A helical minibinder against a DUF7079 family protein

A tryptophan presented on a loop was the most distinctive residue of the site on this target, a DUF7079 family protein from Pseudomonadota, possibly represented by only one domain. Around it lay other nonpolar side chains and several arginines and lysines. The binder was a helical protein of 90 residues. All structures and changes in binding described here came from computation, and none was measured in a laboratory.

Target sequence: MLPPGEDLKDRQPVWDYLQYFWMDTDPEILFPRIVNICANSKYSLDEIEQIFWNELEPAVGFNLWGIAGEWAGFEIDWLSERILKKNRFGRPLPLRQLRPHASHWWGRLKSAVSARRDSEHAGSVA

Starting binder: SKEEEDEEKGVKLFIDIIKLAKKFKKTKDKKEKKKLLKKISEKWDKLKDYPPAFIGLIAVAEKDKQEGIKIEDISEEEIKEKLKEYLESR

In the starting model, several binder helices gathered around that tryptophan, the target's Trp65. The binder's first helix lay against target Ile67 and Ala68, its second covered Phe62 and reached Arg82 and Lys86, and its third ran past Leu64 toward Leu98, Arg99, Pro100 and His101. Every edit was made in the binder, and each variant was built on and compared with the best design so far, called the reference.

The first variant, Glu62→Lys, reversed the charge of a third-helix residue that lay against target Arg99 and Pro100 and formed a salt bridge with the arginine. Predicted binding was far weaker. The variant could not be placed reliably on the target, plausibly because an attractive pair had become two neighbouring positive charges.

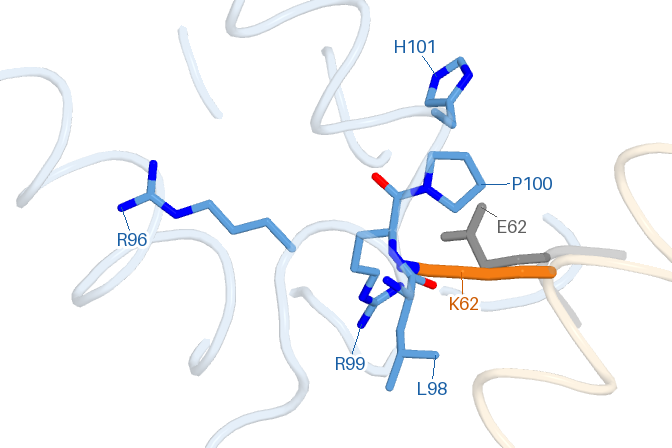
Glu62→Lys laid onto the earlier design's pose near target Arg99, Pro100 and His101, with the old side chain gray, the new one orange and target residues blue. These views use one predicted model apiece and draw its polar contacts as dashes; the text follows the consensus of the predictions, so the two can differ.

Ser41→Thr added a methyl group in the second helix, where the serine touched target Phe62. The predicted effect was positive, and the variant became the reference. Threonine kept that contact and also reached the target's Trp78 and Arg82, so the methyl probably filled space the serine had left empty. Elsewhere, binder Lys25 gained a salt bridge with target Asp24, and binder Glu62 a hydrogen bond to the backbone of target His101.

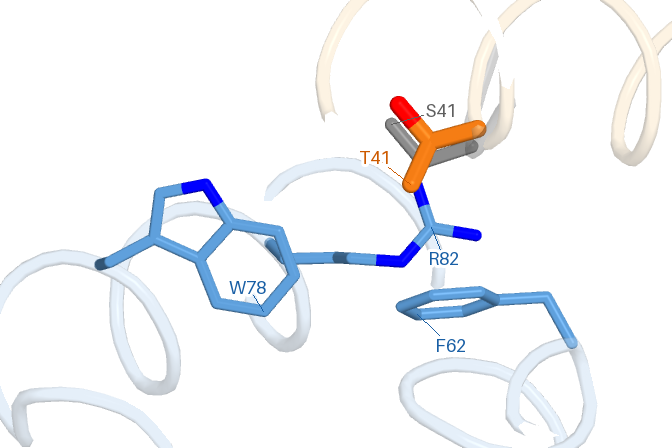
Ser41→Thr with target Phe62, Trp78 and Arg82.

Ile55→Val shortened a third-helix side chain that rested on target Leu98. This variant scored about level with the reference and was not kept. Valine still reached the leucine, suggesting that the extra carbon of isoleucine contributed little.

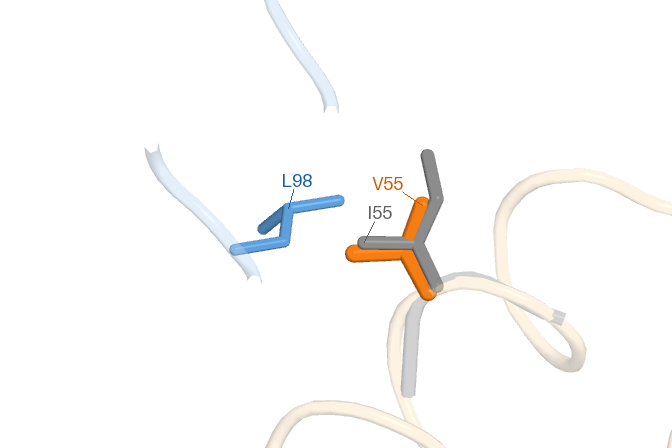
Ile55→Val beside target Leu98.

In Phe24→Ile/Glu62→Asn/Lys70→Arg, the first-helix phenylalanine had touched target Ile67 and Ala68, the glutamate had engaged Arg99, Pro100 and His101, and the loop lysine had grazed Trp65. The modelled interaction got much weaker. Isoleucine kept only Ala68, and arginine remained at the fringe of Trp65. Asparagine touched Pro100 and hydrogen-bonded to the backbone of Leu98, but the salt bridge to Arg99 was gone. That loss was a likely contributor, although the edits could not be separated.

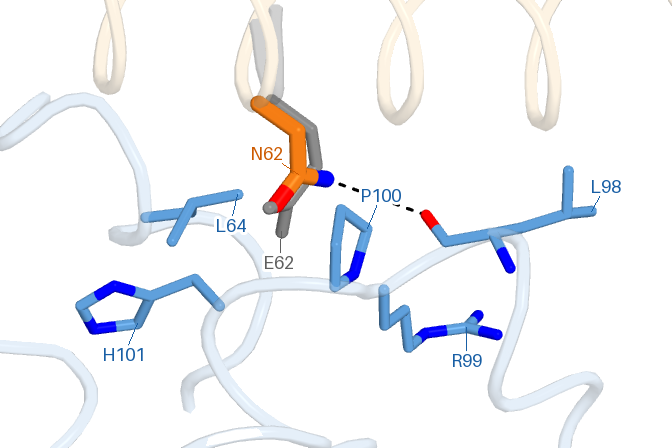
Glu62→Asn among target Leu98, Arg99, Pro100 and His101.

Phe24→Met changed only the aromatic residue lying against target Ile67 and Ala68. Predicted binding was essentially unchanged, and the reference stayed. Methionine held Ala68 and let go of Ile67, so the ring's contact with the isoleucine appeared dispensable.

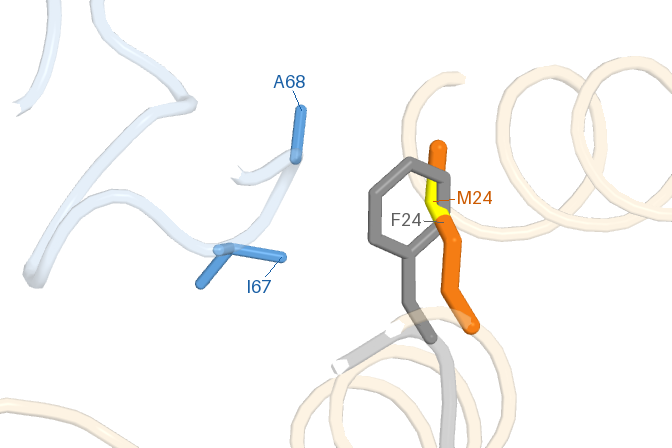
Phe24→Met near target Ile67 and Ala68.

Leu37→Phe/Thr41→Ala/Gln66→Glu altered two second-helix residues and a third-helix glutamine that had no lasting contact. The leucine had met target Phe62, Phe74 and Trp78, and the threonine Phe62, Trp78 and Arg82. The variant scored below the reference. Phenylalanine gave up Trp78 while adding the target's Ile67, Ala68 and Trp71, alanine kept only Phe62, and the new glutamate found no partner. Uncovering Trp78 may have outweighed the new contacts, but no single edit could be blamed.

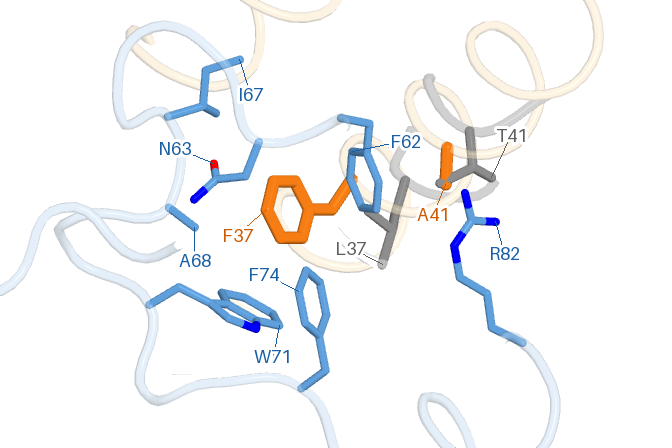
Leu37→Phe/Thr41→Ala with target Phe62, Ile67, Trp71, Phe74 and Arg82.

Glu62→Val put a short, branched hydrocarbon in place of the acid that engaged target Arg99, Pro100 and His101. The predicted effect was strongly negative. Valine only brushed target Trp65, and binder Phe24 and Lys25 lost touch with target Ile67. Without a carboxylate, the side chain could neither pair with the arginine nor accept a backbone hydrogen bond, which probably accounted for the loss.

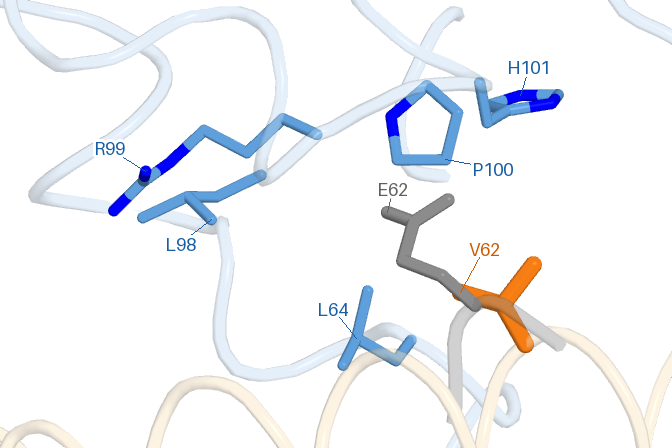
Glu62→Val near target Leu64, Arg99, Pro100 and His101.

Asp45→Asn/Ile55→Arg/Ile74→Pro changed a second-helix aspartate that formed salt bridges with target Arg82 and Lys86, the isoleucine on Leu98, and a loop isoleucine on Trp65. It scored far below the reference. No dependable arrangement of the complex emerged, so the cause remained open. Removing an acid, adding a base near a positive surface and constraining the loop with proline could each have contributed.

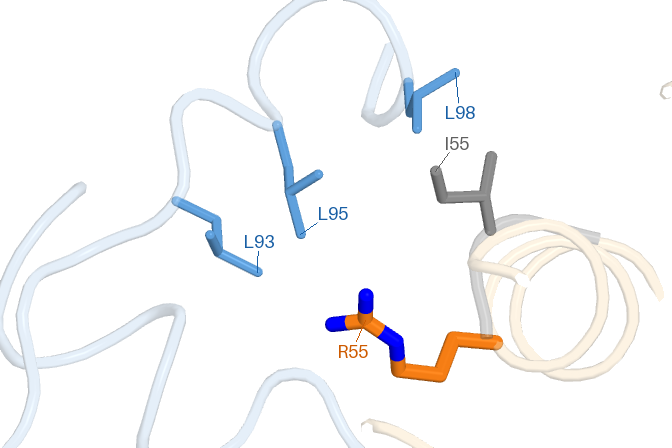
Ile55→Arg laid onto the earlier design's pose, with target Leu93, Leu95 and Leu98.

Lys48→Glu reversed a charge in the second helix, where the binder's lysine sat close to target Lys86. The modelled interaction got stronger, and this variant became the reference. The glutamate formed a salt bridge with Lys86, so one edit had apparently both removed a repulsion and supplied an attraction.

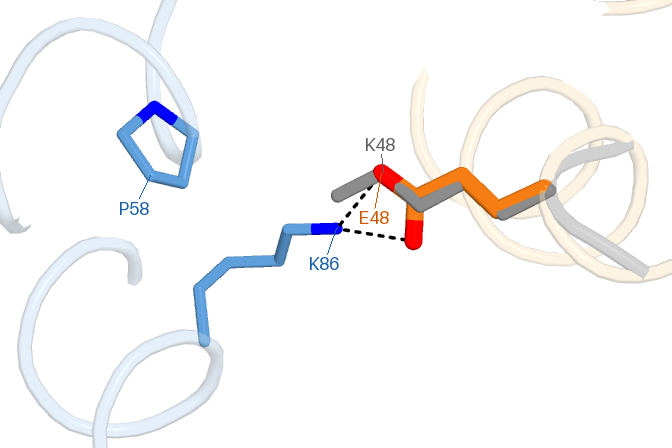
Lys48→Glu with target Pro58 and Lys86.

One helical turn away, Asp45→Ser replaced the acid that bridged target Arg82 and Lys86. Predicted binding was weaker. Serine made only glancing contact with Lys86 and formed neither salt bridge. Even with Glu48 nearby on the binder, this basic patch seemed to need a negative charge at position 45.

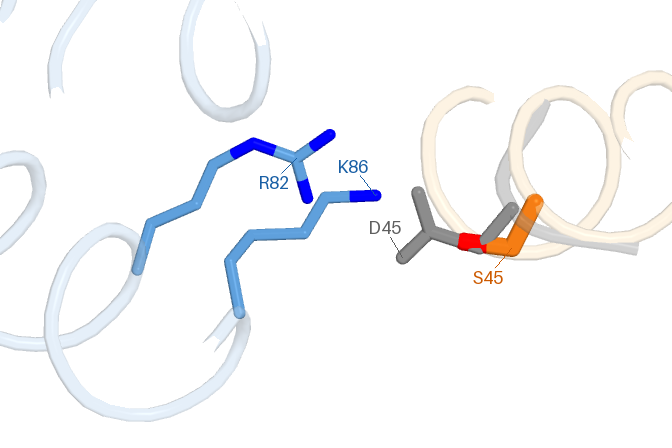
Asp45→Ser facing target Arg82 and Lys86.

Glu62→Met offered a long, uncharged side chain where the glutamate touched target Leu64 and Pro100, paired with Arg99 and hydrogen-bonded to the His101 backbone. The modelled interaction became far weaker. Methionine settled against target Trp65 and Pro100, the binder shifted on the target, and binder Ile18 and Leu57 came away from Trp65. Length alone evidently could not replace the carboxylate, which may have helped fix the binder's orientation.

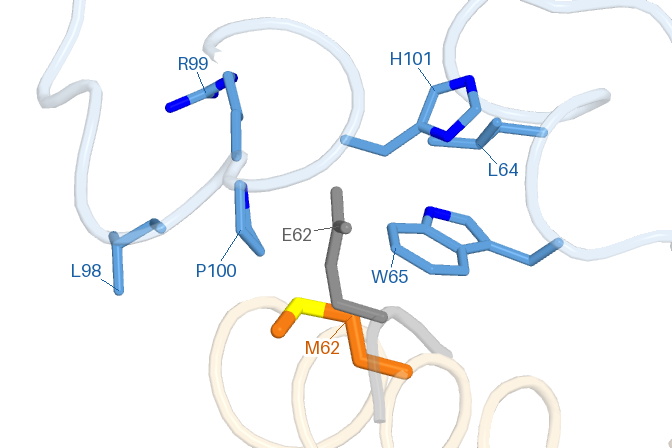
Glu62→Met with target Leu64, Trp65, Arg99 and Pro100.

Lys65→Ala trimmed a third-helix side chain that lay along target Leu64 and His101. The predicted effect was negative. Alanine scarcely reached the target's Leu64 and Trp65, while binder Ile58 lost its contact with target Arg99 and binder Lys25 its bridge to Asp24. The lysine had made no salt bridge, so its value probably lay in the packing surface of its long hydrocarbon stem.

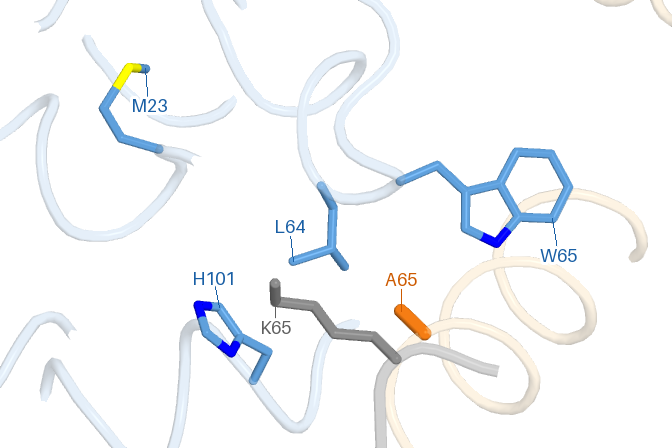
Lys65→Ala near target Leu64, Trp65 and His101.

Thr41→Ile/Trp44→Tyr/Glu62→Val changed the threonine against target Phe62, Trp78 and Arg82, a second-helix tryptophan also on Phe62, and the glutamate paired with Arg99. Predicted binding fell steeply, and the model gave no trustworthy placement. Since Glu62→Val alone had already been very costly, the result said little about the other two edits.

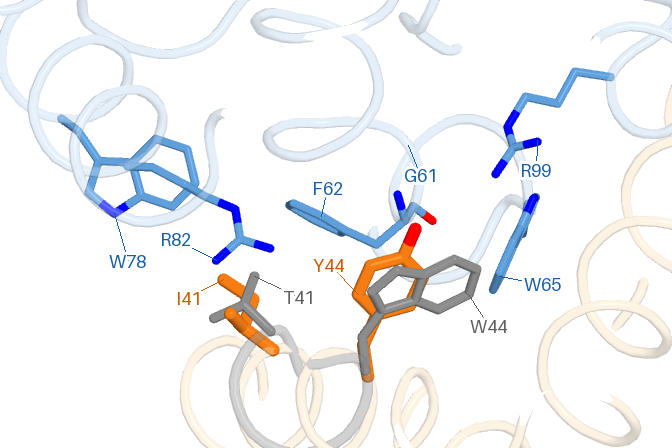
Thr41→Ile/Trp44→Tyr with target Gly61, Phe62, Trp78 and Arg82.

Asp64→Ala removed a carboxylate from a third-helix residue resting on target Trp65. The predicted effect was neutral, and the edit was not adopted. Alanine still touched the indole ring, although binder Leu57 no longer did. The acid apparently added little beside this largely nonpolar partner.

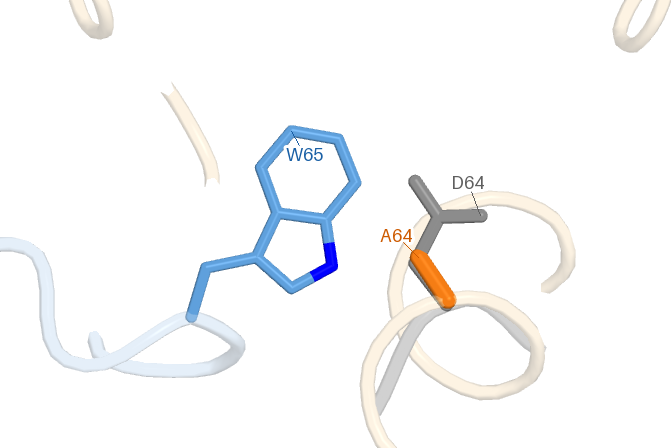
Asp64→Ala beside target Trp65.

Leu57→Ile moved the branch point of another third-helix residue in contact with target Trp65. The variant scored much like the reference, which was retained. Isoleucine only skimmed the ring and binder Ile18 lost it, while binder Trp44 gained target Ile67 and binder Lys70 replaced Lys25 as the partner of target Asp24. These changes may have offset one another, or the contacts may simply have mattered little.

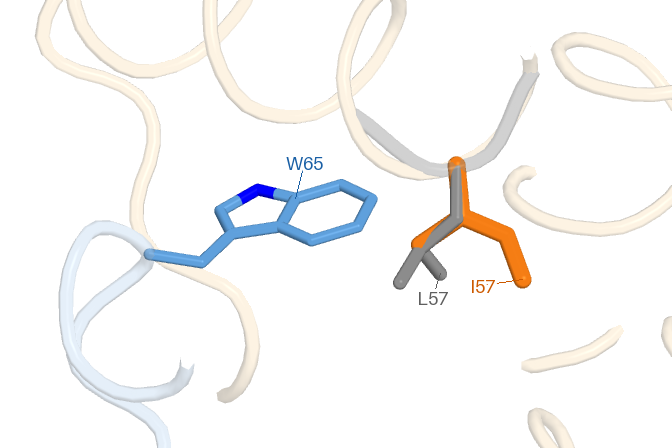
Leu57→Ile beside target Trp65.

Ile55→Lys/Asp64→Ala/Tyr86→Trp combined changes to the isoleucine on target Leu98, the aspartate on Trp65, and a fourth-helix tyrosine with no persistent contact. Predicted binding was stronger, and all three edits passed into the new reference. Lysine still lay against Leu98, presumably through its stem, the new tryptophan just reached the same leucine, and alanine had no stable contact. Asp64→Ala had been neutral alone, which pointed toward the other edits or the combination, but the contacts did not clearly explain the gain.

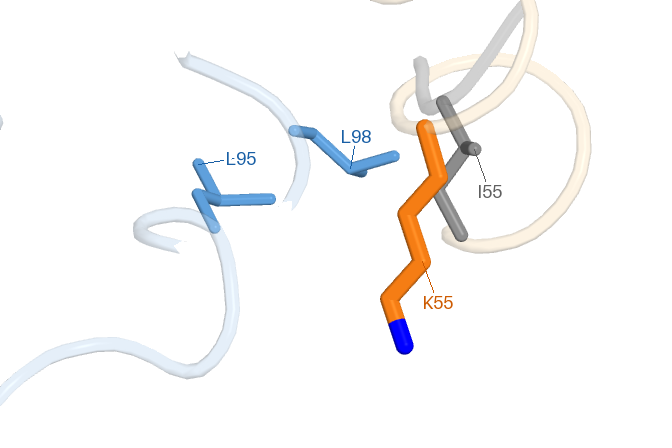
Ile55→Lys with target Leu95 and Leu98.

Pro51→Gly exchanged a rigid third-helix residue, which made no regular contact with the target, for a flexible one. The modelled interaction stayed about the same, and so did the choice of reference. Glycine found no partner either, consistent with a position outside the interface.

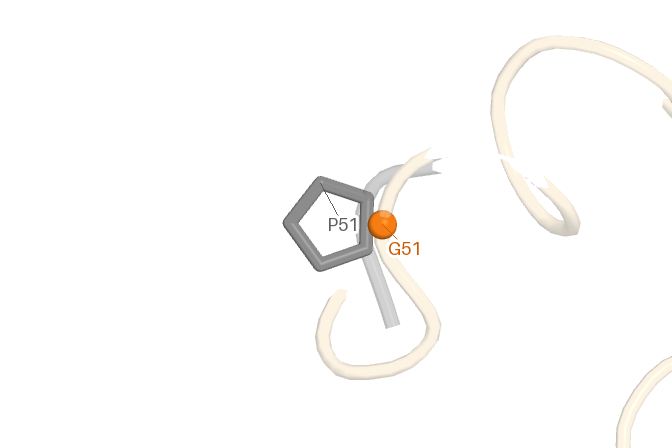
Pro51→Gly, with no target residue close enough to be drawn.

Asp45→Glu lengthened the acid that paired with target Arg82 and Lys86. Predicted binding showed no clear change, and the aspartate was kept. Glutamate formed the same salt bridges. Taken with the serine variant, this suggested that charge mattered more here than exact length, perhaps because the target's long basic side chains could adjust.

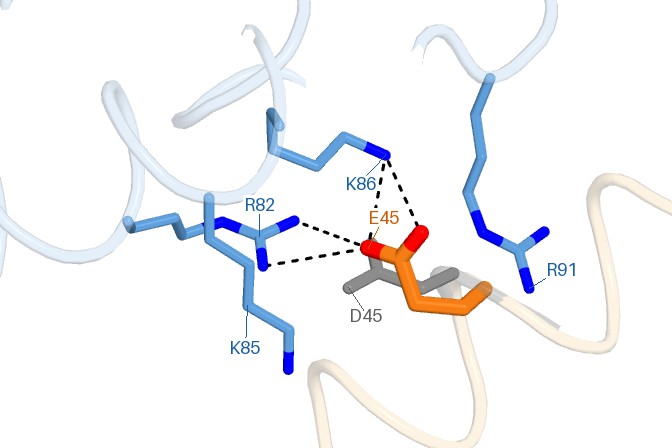
Asp45→Glu with target Arg82, Lys85, Lys86 and Arg91.

The best design overall therefore carried Ser41→Thr/Lys48→Glu/Ile55→Lys/Asp64→Ala/Tyr86→Trp. It scored far above the starting binder, and its interface was predicted with confidence.

Final binder: SKEEEDEEKGVKLFIDIIKLAKKFKKTKDKKEKKKLLKKITEKWDKLEDYPPAFKGLIAVAEKAKQEGIKIEDISEEEIKEKLKEWLESR

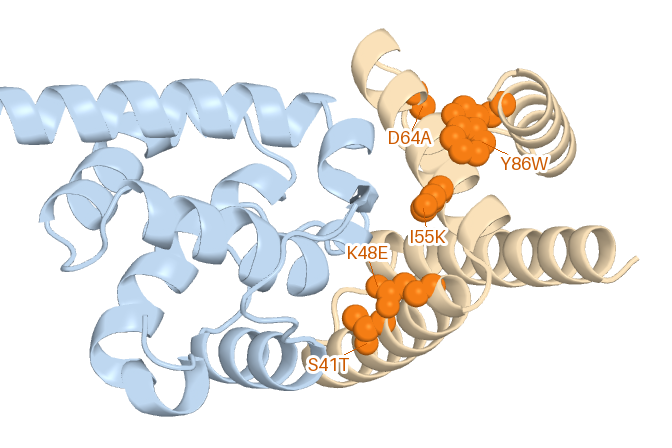
The whole final complex, with the target pale blue, the binder pale orange and side chains that differ from the start shown as orange spheres.

Against this target, the predictions favored acids facing the basic residues around a nonpolar core. Binder position 62 was the least forgiving one tested, calling for glutamate to pair with target Arg99, and every variant that replaced it had much weaker predicted binding. Position 45 accepted either acid against target Arg82 and Lys86, and position 48 did better with glutamate than lysine. In the core, threonine was preferred to serine at binder position 41, against target Phe62, Trp78 and Arg82. Binder Leu37, Ile40 and Trp44 also covered target Phe62, and Ala61 and Ile58 met Trp65 and Leu98 respectively, though none of these was tested alone. At binder position 65, lysine's long side chain was favored over alanine.

There was more latitude at binder positions 24, 51, 55, 57 and 64, where the single edits tried left predicted binding about the same, even though positions 57 and 64 bordered the conspicuous target Trp65. The changes the predictions argued against were removing the charge at binder positions 45 or 62, cutting back the side chain at 65, and placing a lysine directly opposite the target's Arg99 or Lys86.